Researcher: I am starting from an antibody Fv designed against the acyl-coenzyme A thioesterase THEM4 from Bacillota.

Target: MTNDLEKEDANQWCFACGRLNPIGLKLQFTEENDTYIAKFTAGPEHQSYDGIVHGGIISTLLDEITTRYVYIKGVTVVTAKLEVRYRQPTPVGVELKVTGKITSQRGKMYELAGTVELPDGTVTAQAKTTAIVIDGGQS

Starting design: VH: QVQLVQSGAEVKKPGASVKVSCKASGYTFTYGNINWVRQAPGQGLEWMGEIWVIYGVAYYDEKFQGRVTMTRDTSISTAYMELSRLRSDDTAVYYCARAFMTTSPEKGYWGQGTTVTVSS VL: DIQMTQSPSFLSASVGDRVTITCRASQSVDDWLAWYQQKPEKAPKRLIYKASNLNSGVPSRFSGSGSGTEFTLTISSLQPEDFATYYCQQVEDDPFTFGQGTKLEIK

Structure prediction before any mutation:
Amino acid sequence: MTNDLEKEDANQWCFACGRLNPIGLKLQFTEENDTYIAKFTAGPEHQSYDGIVHGGIISTLLDEITTRYVYIKGVTVVTAKLEVRYRQPTPVGVELKVTGKITSQRGKMYELAGTVELPDGTVTAQAKTTAIVIDGGQS
Amino acid sequence: QVQLVQSGAEVKKPGASVKVSCKASGYTFTYGNINWVRQAPGQGLEWMGEIWVIYGVAYYDEKFQGRVTMTRDTSISTAYMELSRLRSDDTAVYYCARAFMTTSPEKGYWGQGTTVTVSS
Amino acid sequence: DIQMTQSPSFLSASVGDRVTITCRASQSVDDWLAWYQQKPEKAPKRLIYKASNLNSGVPSRFSGSGSGTEFTLTISSLQPEDFATYYCQQVEDDPFTFGQGTKLEIK
Repeated sequence: MTNDLEKEDANQWCFACGRLNPIGLKLQFTEENDTYIAKFTAGPEHQSYDGIVHGGIISTLLDEITTRYVYIKGVTVVTAKLEVRYRQPTPVGVELKVTGKITSQRGKMYELAGTVELPDGTVTAQAKTTAIVIDGGQS
Repeated sequence: QVQLVQSGAEVKKPGASVKVSCKASGYTFTYGNINWVRQAPGQGLEWMGEIWVIYGVAYYDEKFQGRVTMTRDTSISTAYMELSRLRSDDTAVYYCARAFMTTSPEKGYWGQGTTVTVSS
Repeated sequence: DIQMTQSPSFLSASVGDRVTITCRASQSVDDWLAWYQQKPEKAPKRLIYKASNLNSGVPSRFSGSGSGTEFTLTISSLQPEDFATYYCQQVEDDPFTFGQGTKLEIK
């Protein structure tokens, strides 16, 4: 019991998921059918043009949802490549569904796919991520 | 519920222009893109272009570049497709559609189609 | 541009037959492929999204498979109402191109 907070403090200053980062996105995650999921509603502090989520915020969501999925499976990775396709503007103030999926693994490399969706299922952005293992994790 | 309702059939002569409208309802019009697809009689489906509604910026298939203009009026939730210098082979049904890239099991959202006939 | 090639262009089959239509992309579209059914004088109706997922209300005799560049639509037991033209469409990258279509006729 005494070390539970210390176990939870890893990555707590992460911009995407860290609970302690005062300007962080504070993403929370679930897994369903081999898919990693986060919900996120952007505010005006995340916008580029009025009412539109900044492309950098979108890329942060996609980087996190894909690489963190490998991390929760006990494997520490870093992003080697993130390729983002912006399909249409993503509005602020709308609850987004951000999804990540492992598409393949070859040695120390993971390939992942991510999407950002509006509530009606419209995809506003997608990514392909290459993540490289730096710590092979649990035995 | 999402609906796309298009303007009525048109008969035009070669060299004229046609402007087809597509009125959207059931969602926030500026949050989505509108695609235009046509189908000549007895032929397949042909993607013409899309308009990014919030910016009013359109991207066209190169086949139509220079003859097609896609616009919108956000005050009445309506997209438009104008095709100029019409030829007889522009005779087709013209559709508007949205949400091509989706994870939703709901049917895609297509307008009912607008028949444009180009004849001398 | 990503070109989509369907085969066959025409297919004649009997009620109860298993029917297979294939679609080949000129480059990978991952699983961003849709299948449509179109009846005469009607707008296309999407049957399948993301290569293998049935739209709501689509009968279970329809199935889709494939990823990358090769895709298949299968009707496991053809019914009279399945007489139509079928199109694949890639939605991975604009222009969002369609296959040329497969006209399915009932013998």

How does it sit?

Modeller: It has no reliably predicted position on the target. All structures and binding effects here are computed, with none measured in a laboratory. Numbering is sequential along each chain, and binder residues are marked VH or VL. Substitutions go into the working design, the best so far, and stay only if predicted binding improves.

Researcher: Does the design with VL D30S and D93F bind more tightly than the start?

Modeller: No, it is predicted to bind less tightly. Two acidic side chains are lost, but neither design has a dependable pose to explain the decline.

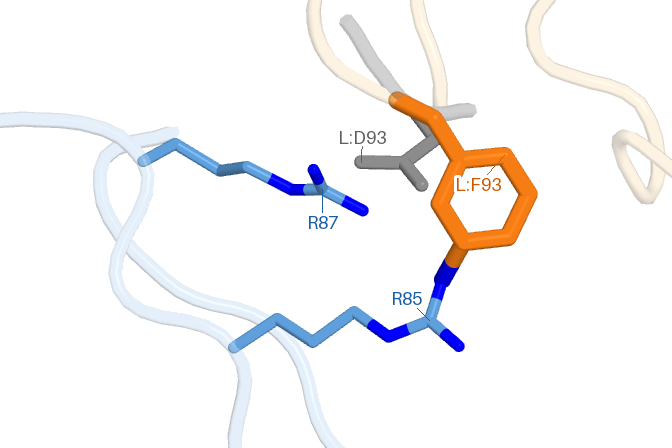
VL D93F with target R85 and R87, showing the old side chain in gray, the new in orange and target residues in blue. Each close-up shows one of several predicted models, with close polar atoms joined by dashes; a bond that most other predictions lack is treated as absent in the text.

Researcher: Do VH T103Y and S104R make it stick better?

Modeller: No, modelled binding worsens. Two small CDR-H3 residues become bulky, but with placement still uncertain, no contact can be blamed.

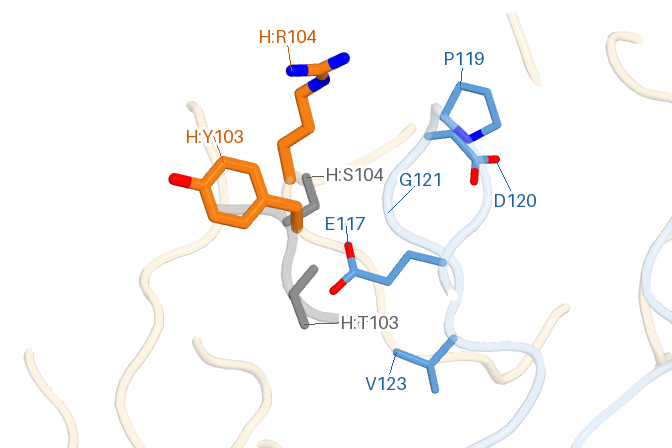
VH T103Y and S104R with target E117, P119, D120, G121 and V123.

Researcher: Should VH I54Y count as a gain in binding?

Modeller: Yes, a predicted gain, and it enters the working design. A definite pose now emerges, with this CDR-H2 tyrosine against target I52 and P89 and hydrogen bonded to the backbone of target D50. A ring tipped with a hydroxyl plausibly suits this mix of nonpolar side chains and exposed backbone.

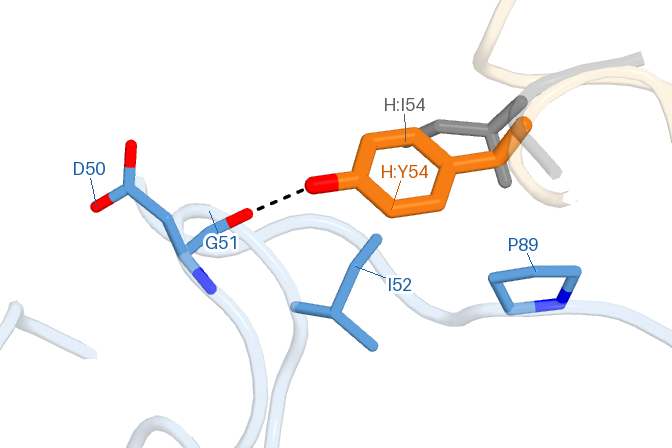
VH I54Y with target D50, G51, I52 and P89.

Researcher: Would VH M101A with VL F96Y compromise the hold?

Modeller: Unlikely; the hold is expected to tighten, so both are kept. VH A101 gives up methionine's packing against target V123 and Q126, but retains contact with target R87 and a backbone hydrogen bond to V123. Where VL F96 only grazed target R87, tyrosine hydrogen bonds to both R85 and R87. Backbone bonds also form from VH N33 to target Q88 and VL V91 to target R87. Neither substitution can be credited alone.

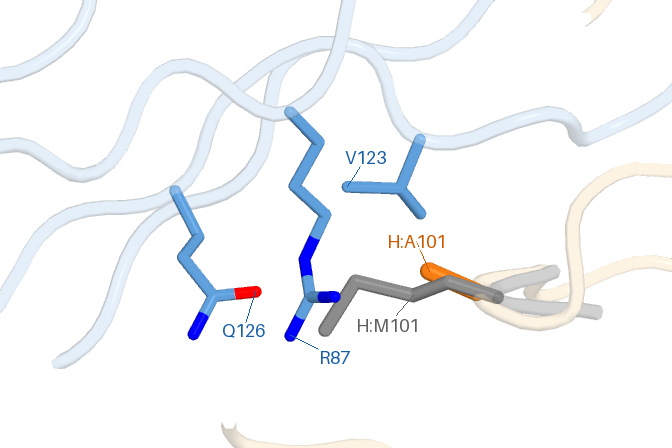
VH M101A with target R87, V123 and Q126.

Researcher: Does adding VH Y55K and K107H give tighter binding?

Modeller: No, the prediction is looser. VH residue 55 trades packing against target Y49 and P89 for contacts with target D50 and I52. VH residue 107, previously unengaged, bonds to the backbone of target D120. However, VH Y31 and N33 lose hydrogen bonds to the target's R87–Q88 stretch, which may outweigh those additions.

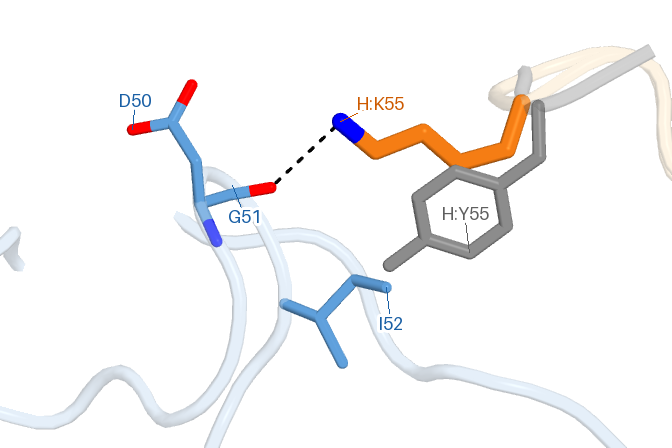
VH Y55K with target D50, G51 and I52, the old binder overlaid on the new pose.

Researcher: In your view, do VH N33T and T102S improve binding?

Modeller: No, predicted binding is far worse, and the pose becomes uncertain. VH N33 had hydrogen bonded to target R87 and Q88, and VH T102 to the backbone of target G121. Such bonds need precise geometry, so even these modest changes may upset them, though either substitution could be responsible.

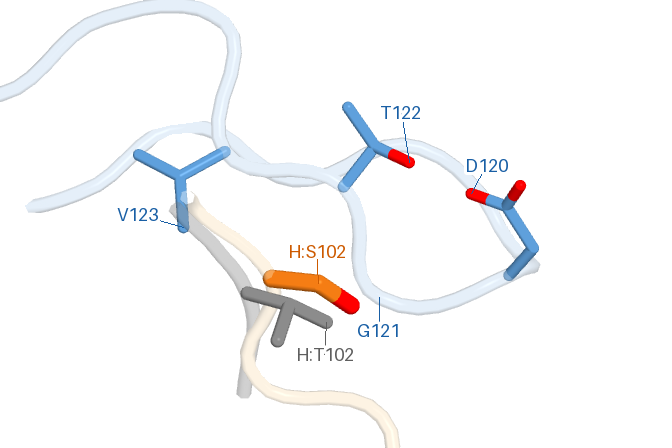
VH T102S with target D120, G121, T122 and V123.

Researcher: Is VH S104R alone a gain-of-binding substitution?

Modeller: No, it is computed to lose binding. Serine only brushed target D120 and G121. Arginine rests against both, forms a salt bridge with target E117 and bonds to the backbone of target P119. Yet VH N33 loses its bond to target Q88, and VH W52 and VL W32 lose some packing. Accommodating arginine may disturb the wider interface.

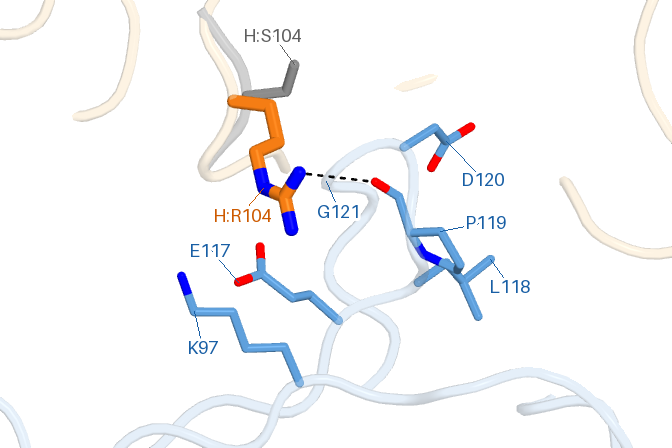
VH S104R with target E117, P119, D120 and G121.

Researcher: Would VH G32R with T102L weaken the hold?

Modeller: Yes, that is the prediction. Glycine scarcely met target Q88, whereas arginine pairs with target D120. Leucine contacts target R87 and V123 but lacks the hydroxyl for threonine's bond to target G121. Neighbouring VH A101 also loses its backbone bond to target V123, suggesting that CDR-H3 sits less well.

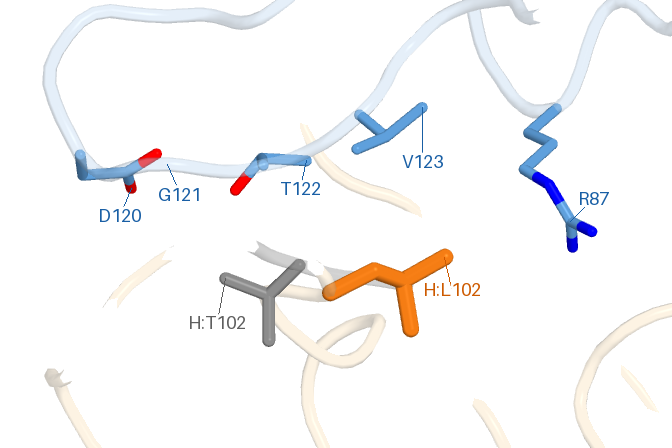
VH T102L with target R87, G121 and V123.

Researcher: Does VH W52T bind more tightly than the working design?

Modeller: No, far less tightly, as modelled. Tryptophan lay across target Y86 through P89 and bonded to the R87 backbone. Threonine hardly reaches target Q88, and VH Y31 and N33 lose hydrogen bonds too. The broad ring probably helps seat its neighbours.

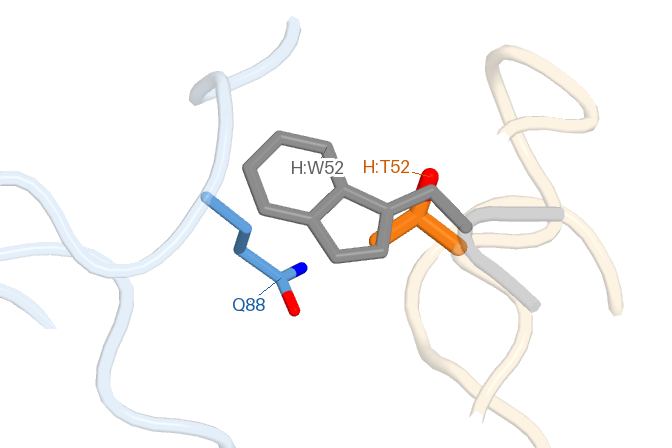
VH W52T with target Q88, the old binder overlaid on the new pose.

Researcher: Does VH W52H make the binder stick better?

Modeller: No, computed binding is much worse. Of tryptophan's contacts, histidine keeps only target Q88, and the same neighbouring bonds disappear. A smaller aromatic ring apparently cannot cover this stretch.

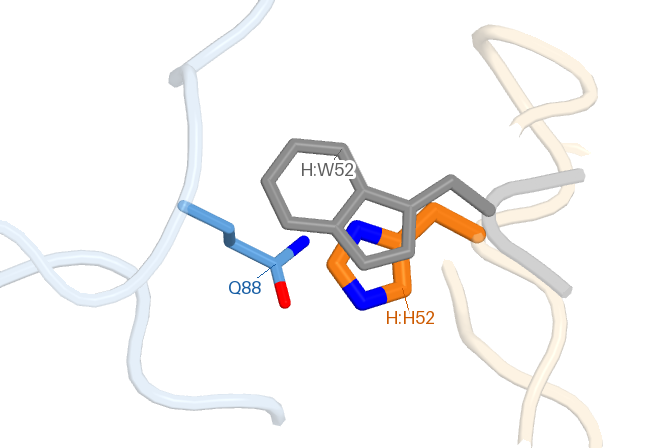
VH W52H with target Q88, the old binder overlaid on the new pose.

Researcher: Should VH A101F with K107G be considered a gain?

Modeller: No, a predicted loss. Phenylalanine keeps alanine's contacts with target R87 and V123, and VH residue 107 has no lasting contact either way. VL E92 gains a salt bridge to target R87, but VH N33 loses target Q88 and VH W52 loses target Y86. Added bulk or a more flexible loop could be the cause.

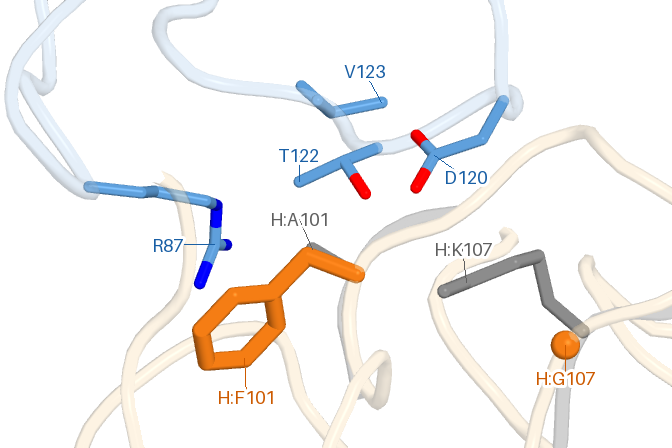
VH A101F and K107G with target R87, D120, T122 and V123.

Researcher: Would VH E50R compromise the hold?

Modeller: Yes, severely, according to the prediction. Glutamate only skimmed target R87, and arginine makes no stable contact, so direct contacts explain little. A positive charge near target R87 may be repelled, and VH N33 again loses its bond to target Q88.

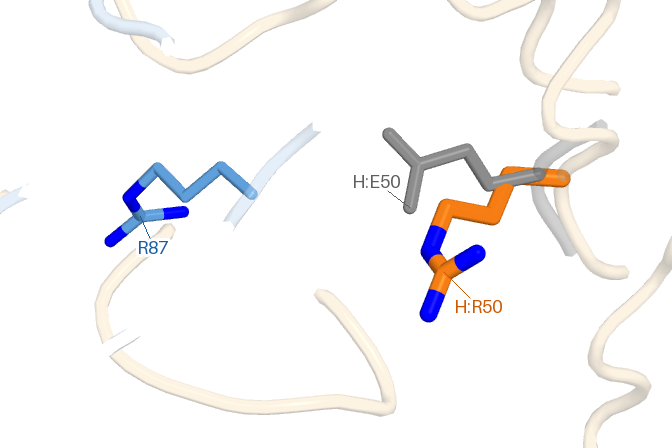
VH E50R with target R87.

Researcher: Does the VH A101D design bind more tightly?

Modeller: No, it is expected to bind far less tightly, with no settled pose. Alanine sat against target R87 while pairing backbones with target V123. Burying a carboxylate there may be costly, despite the nearby arginine.

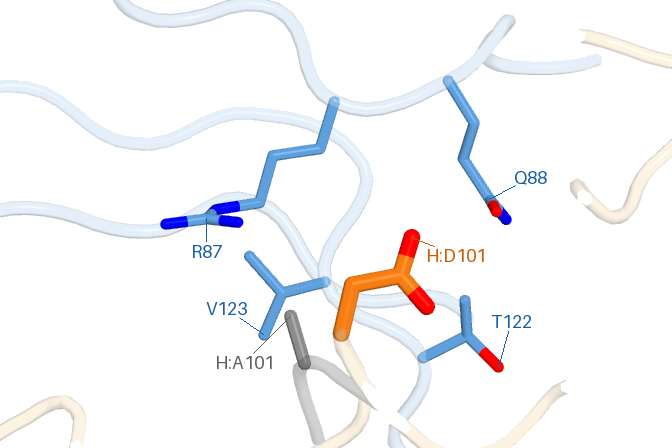
VH A101D with target R87, Q88, T122 and V123.

Researcher: Do VH Y55R and VL D93N help it stick?

Modeller: No, modelled binding declines. Arginine touches target I52 in place of tyrosine's partners, Y49 and P89, while VL N93 reduces a salt bridge with target R85 to a hydrogen bond. The pose also shifts, so the cost cannot be pinned on either substitution.

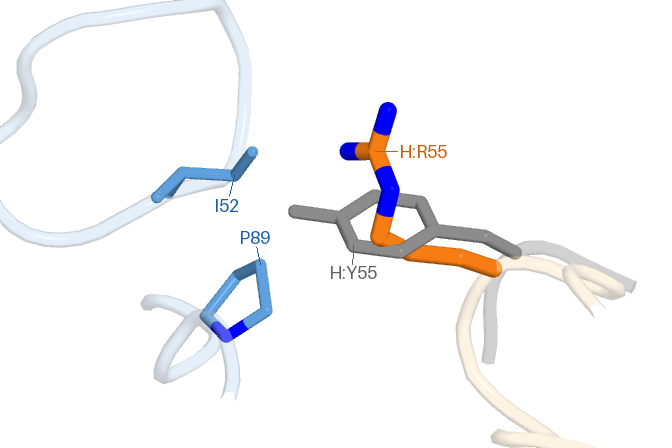
VH Y55R with target I52 and P89, the old binder overlaid on the new pose.

Researcher: Is the reversal VH Y54I a gain in the present working design?

Modeller: No, it loses predicted binding. Isoleucine still lies against target I52 and P89 but cannot bond to the D50 backbone. That supports a role for tyrosine's hydroxyl.

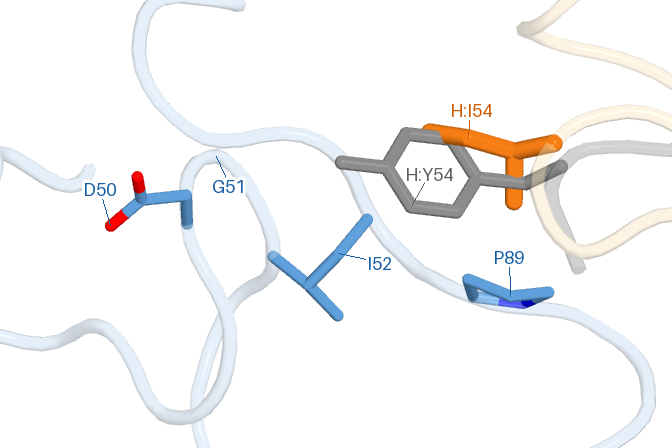
VH Y54I with target D50, G51, I52 and P89.

Researcher: Would VH G32Y loosen the hold?

Modeller: Unlikely; it is predicted to tighten it, and is kept. Glycine made only glancing contact with target Q88. Tyrosine lies against target L118, D120 and T122 and hydrogen bonds to D120. Covering this loop apparently outweighs losing VH W52's contact with target Y86 and VL Y96's bond to target R87.

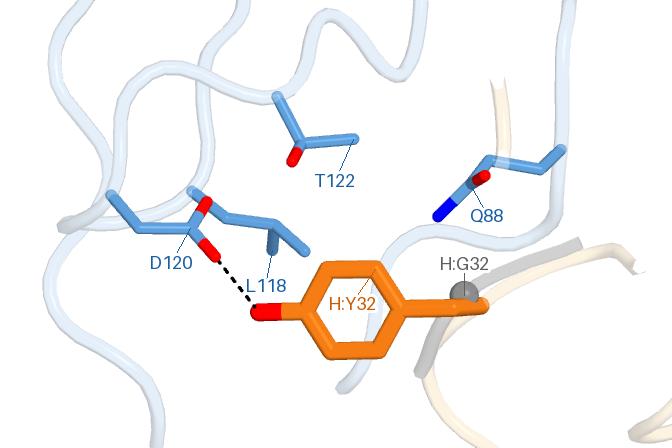
VH G32Y with target Q88, L118, D120 and T122.

Researcher: Which design is best overall?

Modeller: The one carrying VH G32Y, I54Y and M101A with VL F96Y. It is predicted to bind far better than the start, with a confidently modelled interface.

Final design: VH: QVQLVQSGAEVKKPGASVKVSCKASGYTFTYYNINWVRQAPGQGLEWMGEIWVYYGVAYYDEKFQGRVTMTRDTSISTAYMELSRLRSDDTAVYYCARAFATTSPEKGYWGQGTTVTVSS VL: DIQMTQSPSFLSASVGDRVTITCRASQSVDDWLAWYQQKPEKAPKRLIYKASNLNSGVPSRFSGSGSGTEFTLTISSLQPEDFATYYCQQVEDDPYTFGQGTKLEIK

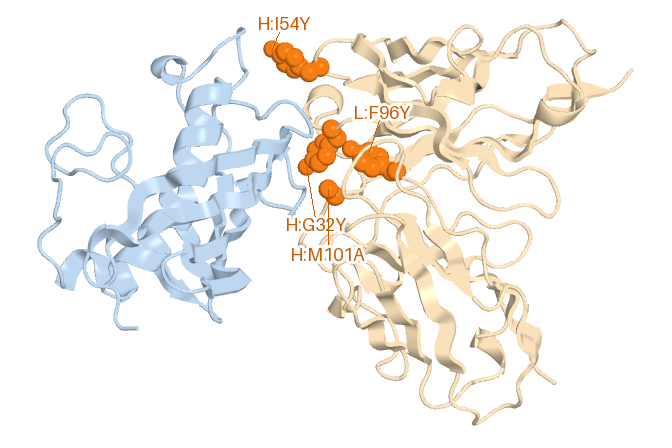
The final complex, with the target pale blue, the binder pale orange and side chains that differ from the start as orange spheres.

Researcher: What does this target want from a binder?

Modeller: The predictions favor large aromatics over its loops: VH W52 across target R87 to P89, VH Y54 and Y55 around target Y49 to I52 and P89, VH Y31 on target P91 and V94, and VH Y32 beside target D120.

They also favor compact residues where the binder meets target backbone: VH N33 at target R87, a small, uncharged VH A101 at target V123, and hydroxyl-bearing VH T102, T103 and S104 along target D120 and G121.

Charges pair up, with VL D93 and D94 at target R85, VL D30 at target K128 and VH R98 at target D120. VL Y96 adds a hydrogen bond to target R85.

The predictions argue against shrinking VH W52, reversing the charge of VH E50, putting aspartate at VH 101 or arginine at VH 104, and accepting new contacts at the expense of the CDR-H1 hydrogen bonds to target R87 and Q88.